# Mutants of a minibinder against glutathione peroxidase

The target is glutathione peroxidase from Nitrobacteraceae.

Target sequence: MTETIENPPLPDRLSVDPRSPYYNEAVLQRDVGIRFKGAEKSNVEEYCVSEGWVRVPAGAAKDRHGNPLLIKLSGEVEPYYRD

Starting binder: SETVLEFENFYVVMDDGYMYVFYELPDGNFFFADRAPVYSASEARRIFRKYYKEFKRIVREYLEKKKNQ

In silico complex, binder last:
């Protein structure tokens, strides 16, 4: 991965899953925080600002294929860089 | 997986022919209340609505047990 001095623009939708079309390694290499409904939210696996949701794991629950079960939470999303 | 209903801190999630009922706790974690086979999102919503009083009772009992720990 090449070094960058400035943070890239935060996308409208971002996923940590490398198989997702919304995966963005350049952004994910930065210290991205998520405020959800005005409060810091940890363990966000995907967000969408324009549609107003985040996806988070439902604890340690897995489906029959070993993938985390994700819950879509509706509300105001504010991604930001912690740096 | 797909969240097919959100109602009063309950989240109904469908995955691979099953519905899962979760309740969001005040700390942001999730209590797992039930799992059942379903054929569709419409069926999952119907089942959730049909048994909603039971789901509320299960959550209430859990929360009361936590307070008495």
């Amino acid at each position: 991965m090449t070094e960058t001095i400035e943070n890239p623009p935060l996308p409208d939708r971002l996923s940590v899953d490398p198989r997702s079309p919304y995966y963005n390694e350049a952004v994910l290499q930065r210290d991205v925080g998520i405020r959800f409904k005005g409060a810091e939210k940890s363990n966000v696996e995907e967000y969408c600002v324009s549609e107003g949701w985040v996806r988070v794991p439902a604890g340690a629950a897995k489906d029959r294929h070993g993938n985390p079960l994700l819950i879509k939470l509706s509300g105001e999303v504010e991604p930001y860089y912690r740096d | 997986s797909e969240t097919v209903l959100e109602f009063e801190n309950f989240y109904v999630v469908m995955d691979d022919g099953y519905m899962y009922v979760f309740y969001e706790l005040p700390d942001g974690n999730f209590f797992f209340a039930d799992r059942a086979p379903v054929y569709s999102a419409s069926e999952a919503r119907r089942i959730f609505r049909k048994y909603y009083k039971e789901f509320k009772r299960i959550v209430r009992e859990y929360l009361e047990k936590k307070k008495n720990q």

All structures and binding outcomes here are computed predictions, and none comes from an assay.

## S1L and Y11R

Binder mutant S1L/Y11R shows diminished predicted binding. It adds a hydrophobic N-terminus and a positive charge on strand 2. Neither it nor the starting design has a reliable pose, so contacts cannot explain the loss. The starting design remains the incumbent.

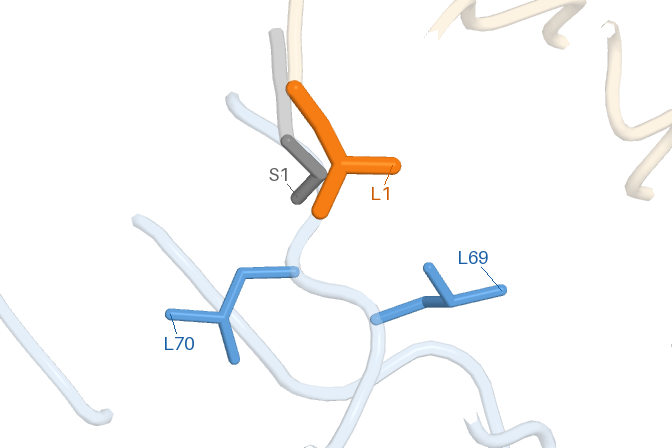
S1L near target L69 and L70, with the old side chain gray, the new one orange and target residues blue. Dashes in these pictures mark polar contacts in a single prediction; the text goes by what most predictions agree on, which may be fewer bonds.

## E6Y and Y20L

Predicted binding strength for E6Y/Y20L is lower than for the incumbent. Strand 1 trades an acid for a ring and strand 3 loses a ring, but the placement stays uncertain.

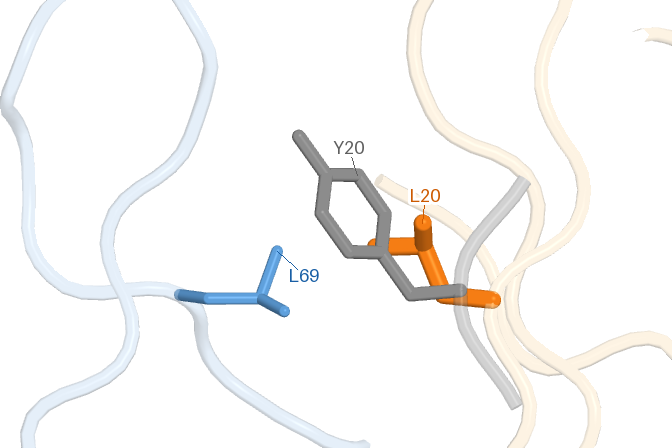
Y20L near target L69.

## D15M and Y20V

When D15M and Y20V are introduced, the modelled complex is weaker. Both replace hydrogen-bonding side chains with nonpolar ones, on strands 2 and 3. No dependable pose shows why this hurts.

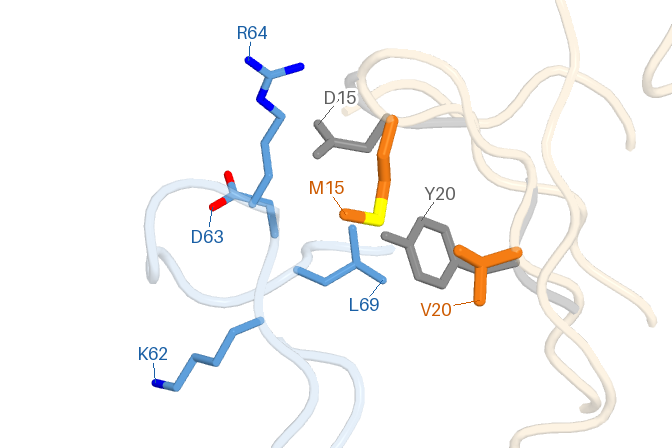
D15M and Y20V near target K62, D63, R64 and L69.

## E6Q, Y11F, D15E and E24I

In the presence of E6Q, Y11F, D15E and E24I, predicted binding appears diminished. The first three strands lose two charges and a hydroxyl, and one acid lengthens. The interface remains undefined.

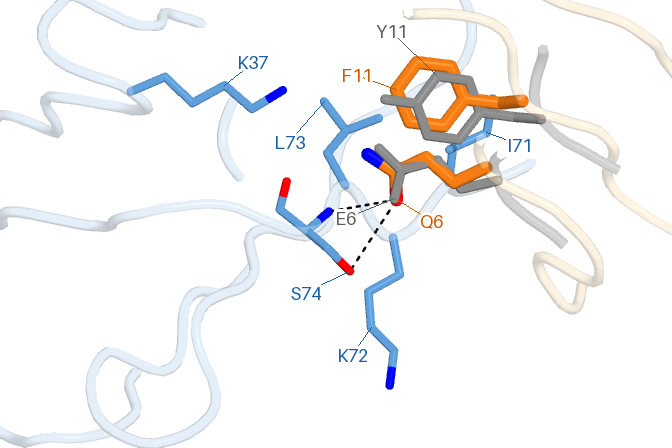
Y11F and E6Q near target K37, I71, K72, L73 and S74.

## S1A and F22Y

When introduced into this binder, S1A and F22Y impair predicted binding. A hydroxyl leaves the N-terminus and another appears on strand 3, without settling the pose.

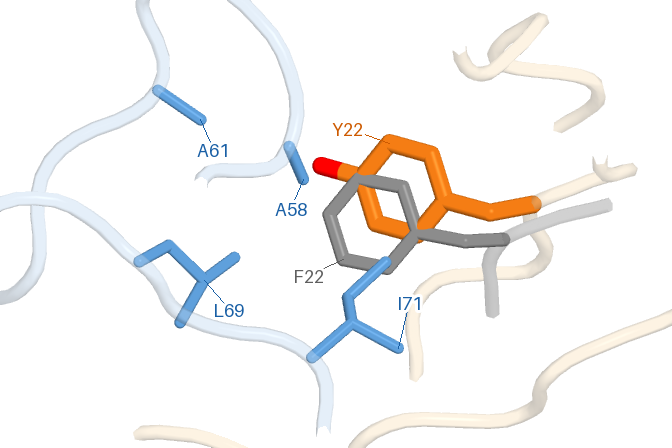
F22Y near target A58, A61, L69 and I71.

## Y11F, Y20S, F22Q and F30Q

With Y11F, Y20S, F22Q and F30Q in place, computed binding falls. Three rings on strands 3 and 4 become polar side chains. Losing hydrophobic surface may be costly, but there are no trustworthy contacts to confirm it.

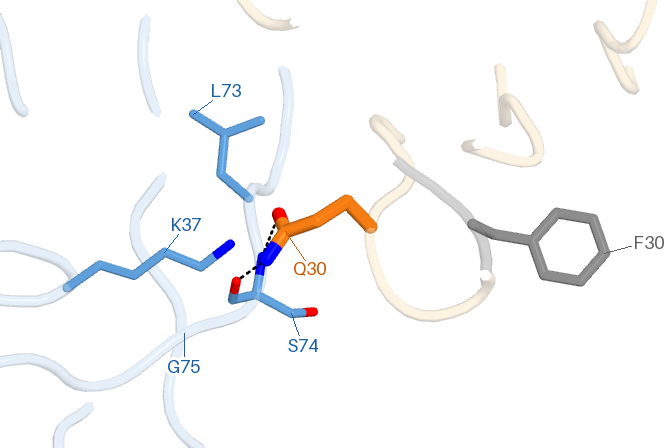
F30Q near target K37, L73, S74 and G75, with the old binder laid onto the new pose.

## T3I and K67A

Mutant T3I/K67A roughly preserves predicted binding. Strand 1 becomes more hydrophobic and the helix loses a charge. The pose stays unresolved, and neither mutation is kept.

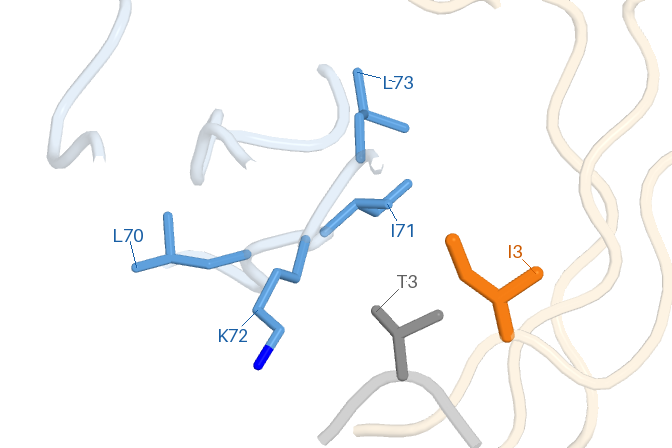
T3I near target L70, I71, K72 and L73.

## S1A, Y18F, F22V and F30R

Modelled binding strength for S1A/Y18F/F22V/F30R is below the incumbent's. Two hydroxyls go, and two rings in the sheet give way to valine and arginine. Again, no credible pose explains the result.

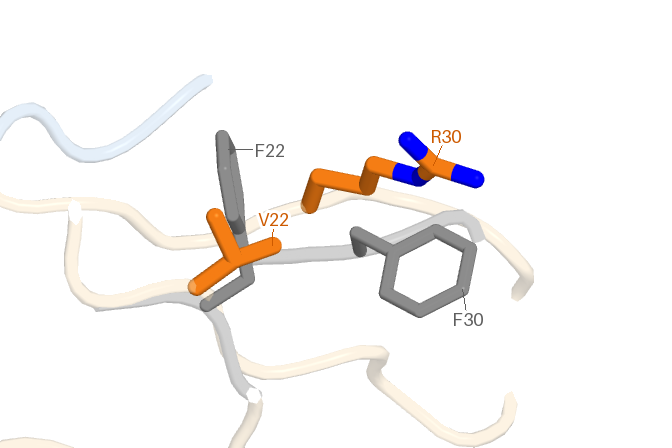
F30R and F22V, with the old binder laid onto the new pose and no target residue close enough to draw.

## E6Y and E24Y

When E6Y and E24Y are introduced, the predicted complex is about as tight as before. Binder Y24, on strand 3, rests against target L73, while Y6 finds no lasting partner. The hydrophobic contact brings no clear advantage, and the starting design stays.

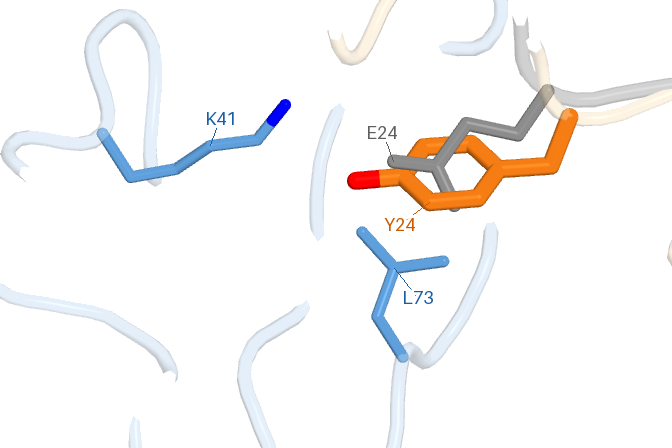
E24Y near target K41 and L73.

## E8R, N9G, F22L and F32P

In the presence of E8R, N9G, F22L and F32P, predicted binding appears greatly enhanced, and this mutant becomes the incumbent. The pose is now defined: binder L22, on strand 3, lies against target A58 and I71, and P32, on strand 4, meets target A61. Smaller nonpolar side chains may let the sheet approach these residues more closely than two phenylalanines do.

Binder R8 and G9 make no persistent target contact, though glycine could ease their turn. No single mutation can be credited.

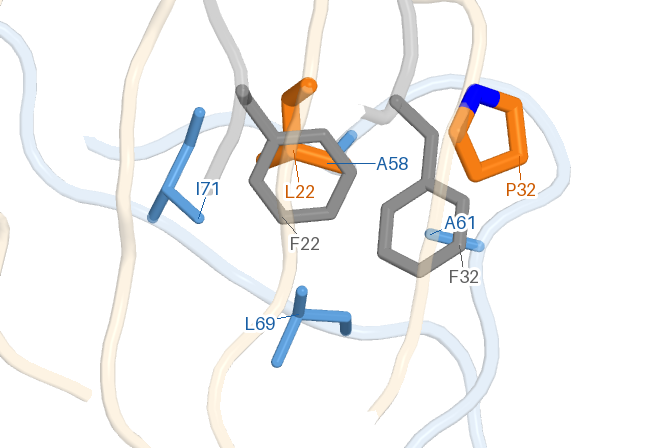
F22L and F32P near target A58, A61, L69 and I71.

## S1E and F30Y

Introduced into the new incumbent, S1E and F30Y severely impair predicted binding. Beforehand, binder S1 hydrogen-bonds to the backbone of target L70, and F30, on strand 4, covers target A58, I71 and L73. The mutant has no reliable pose. The added hydroxyl may suit this nonpolar patch poorly, or glutamate may fail to replace the serine's bond.

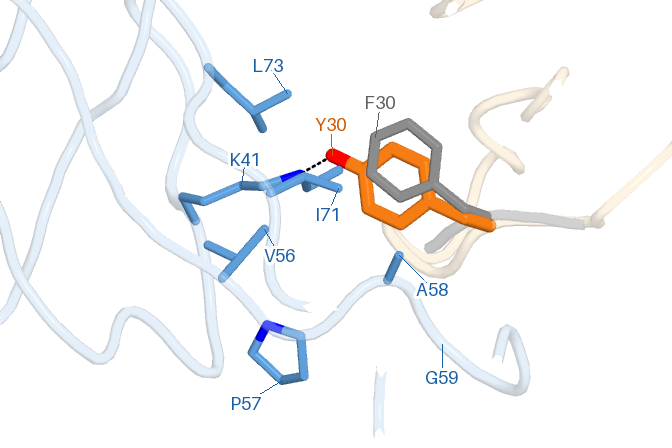
F30Y near target K41, V56, P57, A58, G59, I71 and L73.

## F30L and R35E

With F30L and R35E in place, computed binding falls steeply. Binder L30 still touches target A58 and I71 but no longer reaches L73. In a binder loop, E35 loses the arginine's hydrogen bond to the backbone of target K62. Glutamate cannot donate such a bond, and its charge may be unwelcome near target D63. Either mutation could account for the drop.

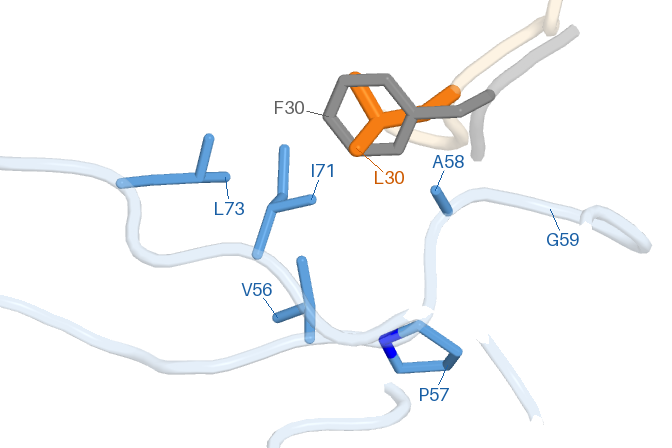
F30L near target V56, P57, A58, G59, I71 and L73.

## T3I and E61A

Mutant T3I/E61A shows enhanced predicted binding and becomes the incumbent. Binder T3 only grazes target K72, whereas I3 also brushes L73. The binder's helix position 61 has no stable target contact before or after.

Elsewhere, binder Y11 leaves target L73 and R35 loses its bond to target K62, so the contacts do not readily explain the gain. The earlier T3I mutant is neutral, suggesting that the benefit needs an established pose or comes from E61A.

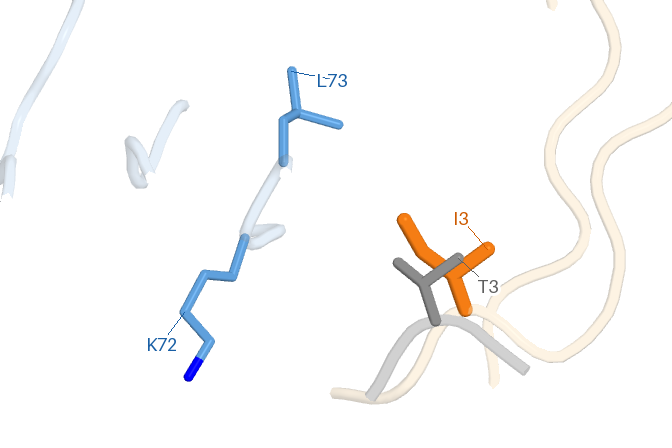
T3I near target K72 and L73.

## Y18F and P32A

Predicted binding strength for Y18F/P32A is higher than for the incumbent, and both mutations are carried forward. Binder F18, on strand 3, lies against target R64 as the tyrosine does, so the hydroxyl seems dispensable. Binder A32 keeps the contact with target A61.

Binder Y11 regains target L73, Y20 gains target A61, and R35 bonds to the target K62 backbone again. Replacing proline restores a backbone NH and may regularize strand 4, although P32A is not tested alone.

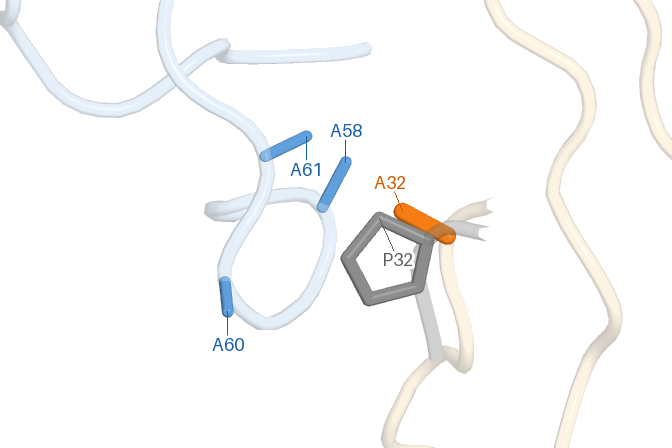
P32A near target A58, A60 and A61.

## I3Q, V13I, F30M and R35F

When I3Q, V13I, F30M and R35F are introduced, the modelled complex is much weaker and its pose becomes uncertain. In the incumbent, I3 skims target K72 and L73, V13 rests on I71, F30 covers the hydrophobic patch, and R35 bonds to the backbone of K62 and D63. Phenylalanine cannot make those bonds, and methionine lacks the ring's flat face, but the individual costs are unknown.

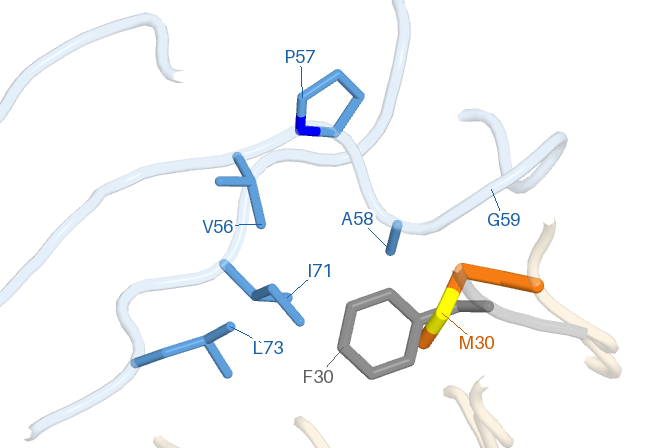
F30M near target V56, P57, A58, G59, I71 and L73, with the mutant laid onto the earlier design's pose.

## I3L, V4I, V13M and L22F

In the presence of I3L, V4I, V13M and L22F, predicted binding appears sharply diminished. Binder L3 grazes only target K72, position 4 stays out of steady contact, and M13 keeps target I71. Binder F22 retains target A58 but exchanges I71 for A61.

New contacts join binder Y11 to target I71 and F30 to V56, and binder E24 forms a salt bridge with K41. However, binder S1 loses its bond to target L70, and D16's backbone bond and F18's packing with target R64 both vanish. Bulkier central side chains may shift the sheet off these outer anchors.

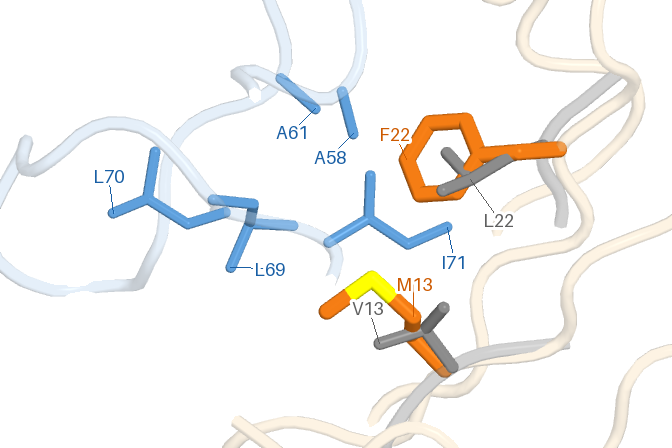
L22F and V13M near target A58, A61, L69, L70 and I71.

## D16T and F30L

Introduced together, D16T and F30L impair predicted binding, and the incumbent stands. In its loop, binder T16 still touches target R64 but lacks the aspartate's salt bridge and backbone hydrogen bond. Binder L30 again misses target L73, though it gains a backbone bond with G59, and binder N29 bonds to target N43.

Binder F18 also leaves target R64, and R35 releases K62 and D63. The new bonds apparently do not offset the looser hold on this target loop.

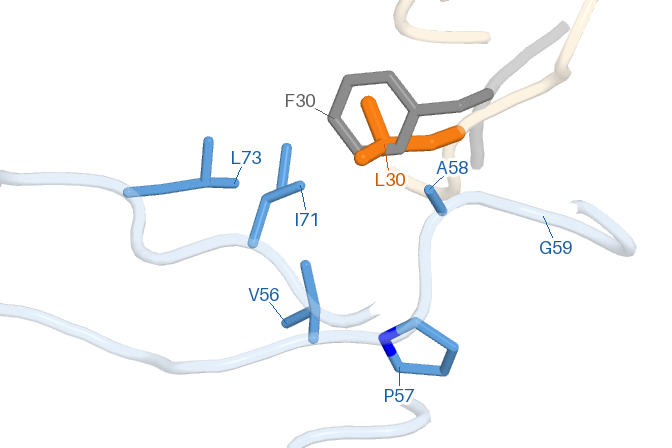
F30L near target V56, P57, A58, G59, I71 and L73.

## The resulting design and the target's preferences

The best design carries T3I, E8R, N9G, Y18F, F22L, F32A and E61A. It has a confidently modelled interface and far better predicted binding than the start.

Final binder: SEIVLEFRGFYVVMDDGFMYVLYELPDGNFFAADRAPVYSASEARRIFRKYYKEFKRIVRAYLEKKKNQ

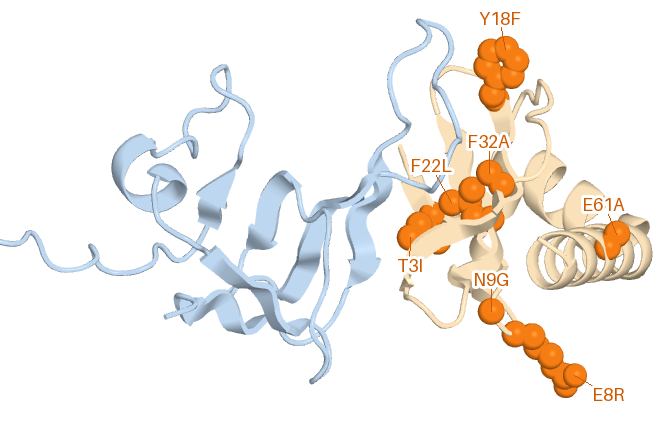
The whole final complex, with the target pale blue, the binder pale orange and side chains that differ from the start as orange spheres.

The predictions favor a nonpolar sheet face over target A58, A61, I71 and L73. On the binder, that means compact V13, aliphatic L22 and small A32, with the rings of Y11 and F30 reaching target L73. Binder Y20 packs against target A61, K62 and L69 and bonds to the K62 backbone.

Around this core, they favor polar anchors. Binder D16 supplies an acid for target R64, with F18 alongside, and R35 donates hydrogen bonds to the backbone of target K62 and D63. Binder S1 bonds to the backbone of target L70, and the G28 backbone to target K41. Binder D15 touches target L69 but sits near the like-charged D63, although neither mutant replacing it does better.

The predictions argue against added bulk at binder positions 13 and 22, replacing F30 or Y20, and removing the hydrogen-bonding groups of S1, D16 or R35. Every mutant combines several mutations, so these preferences remain inferences.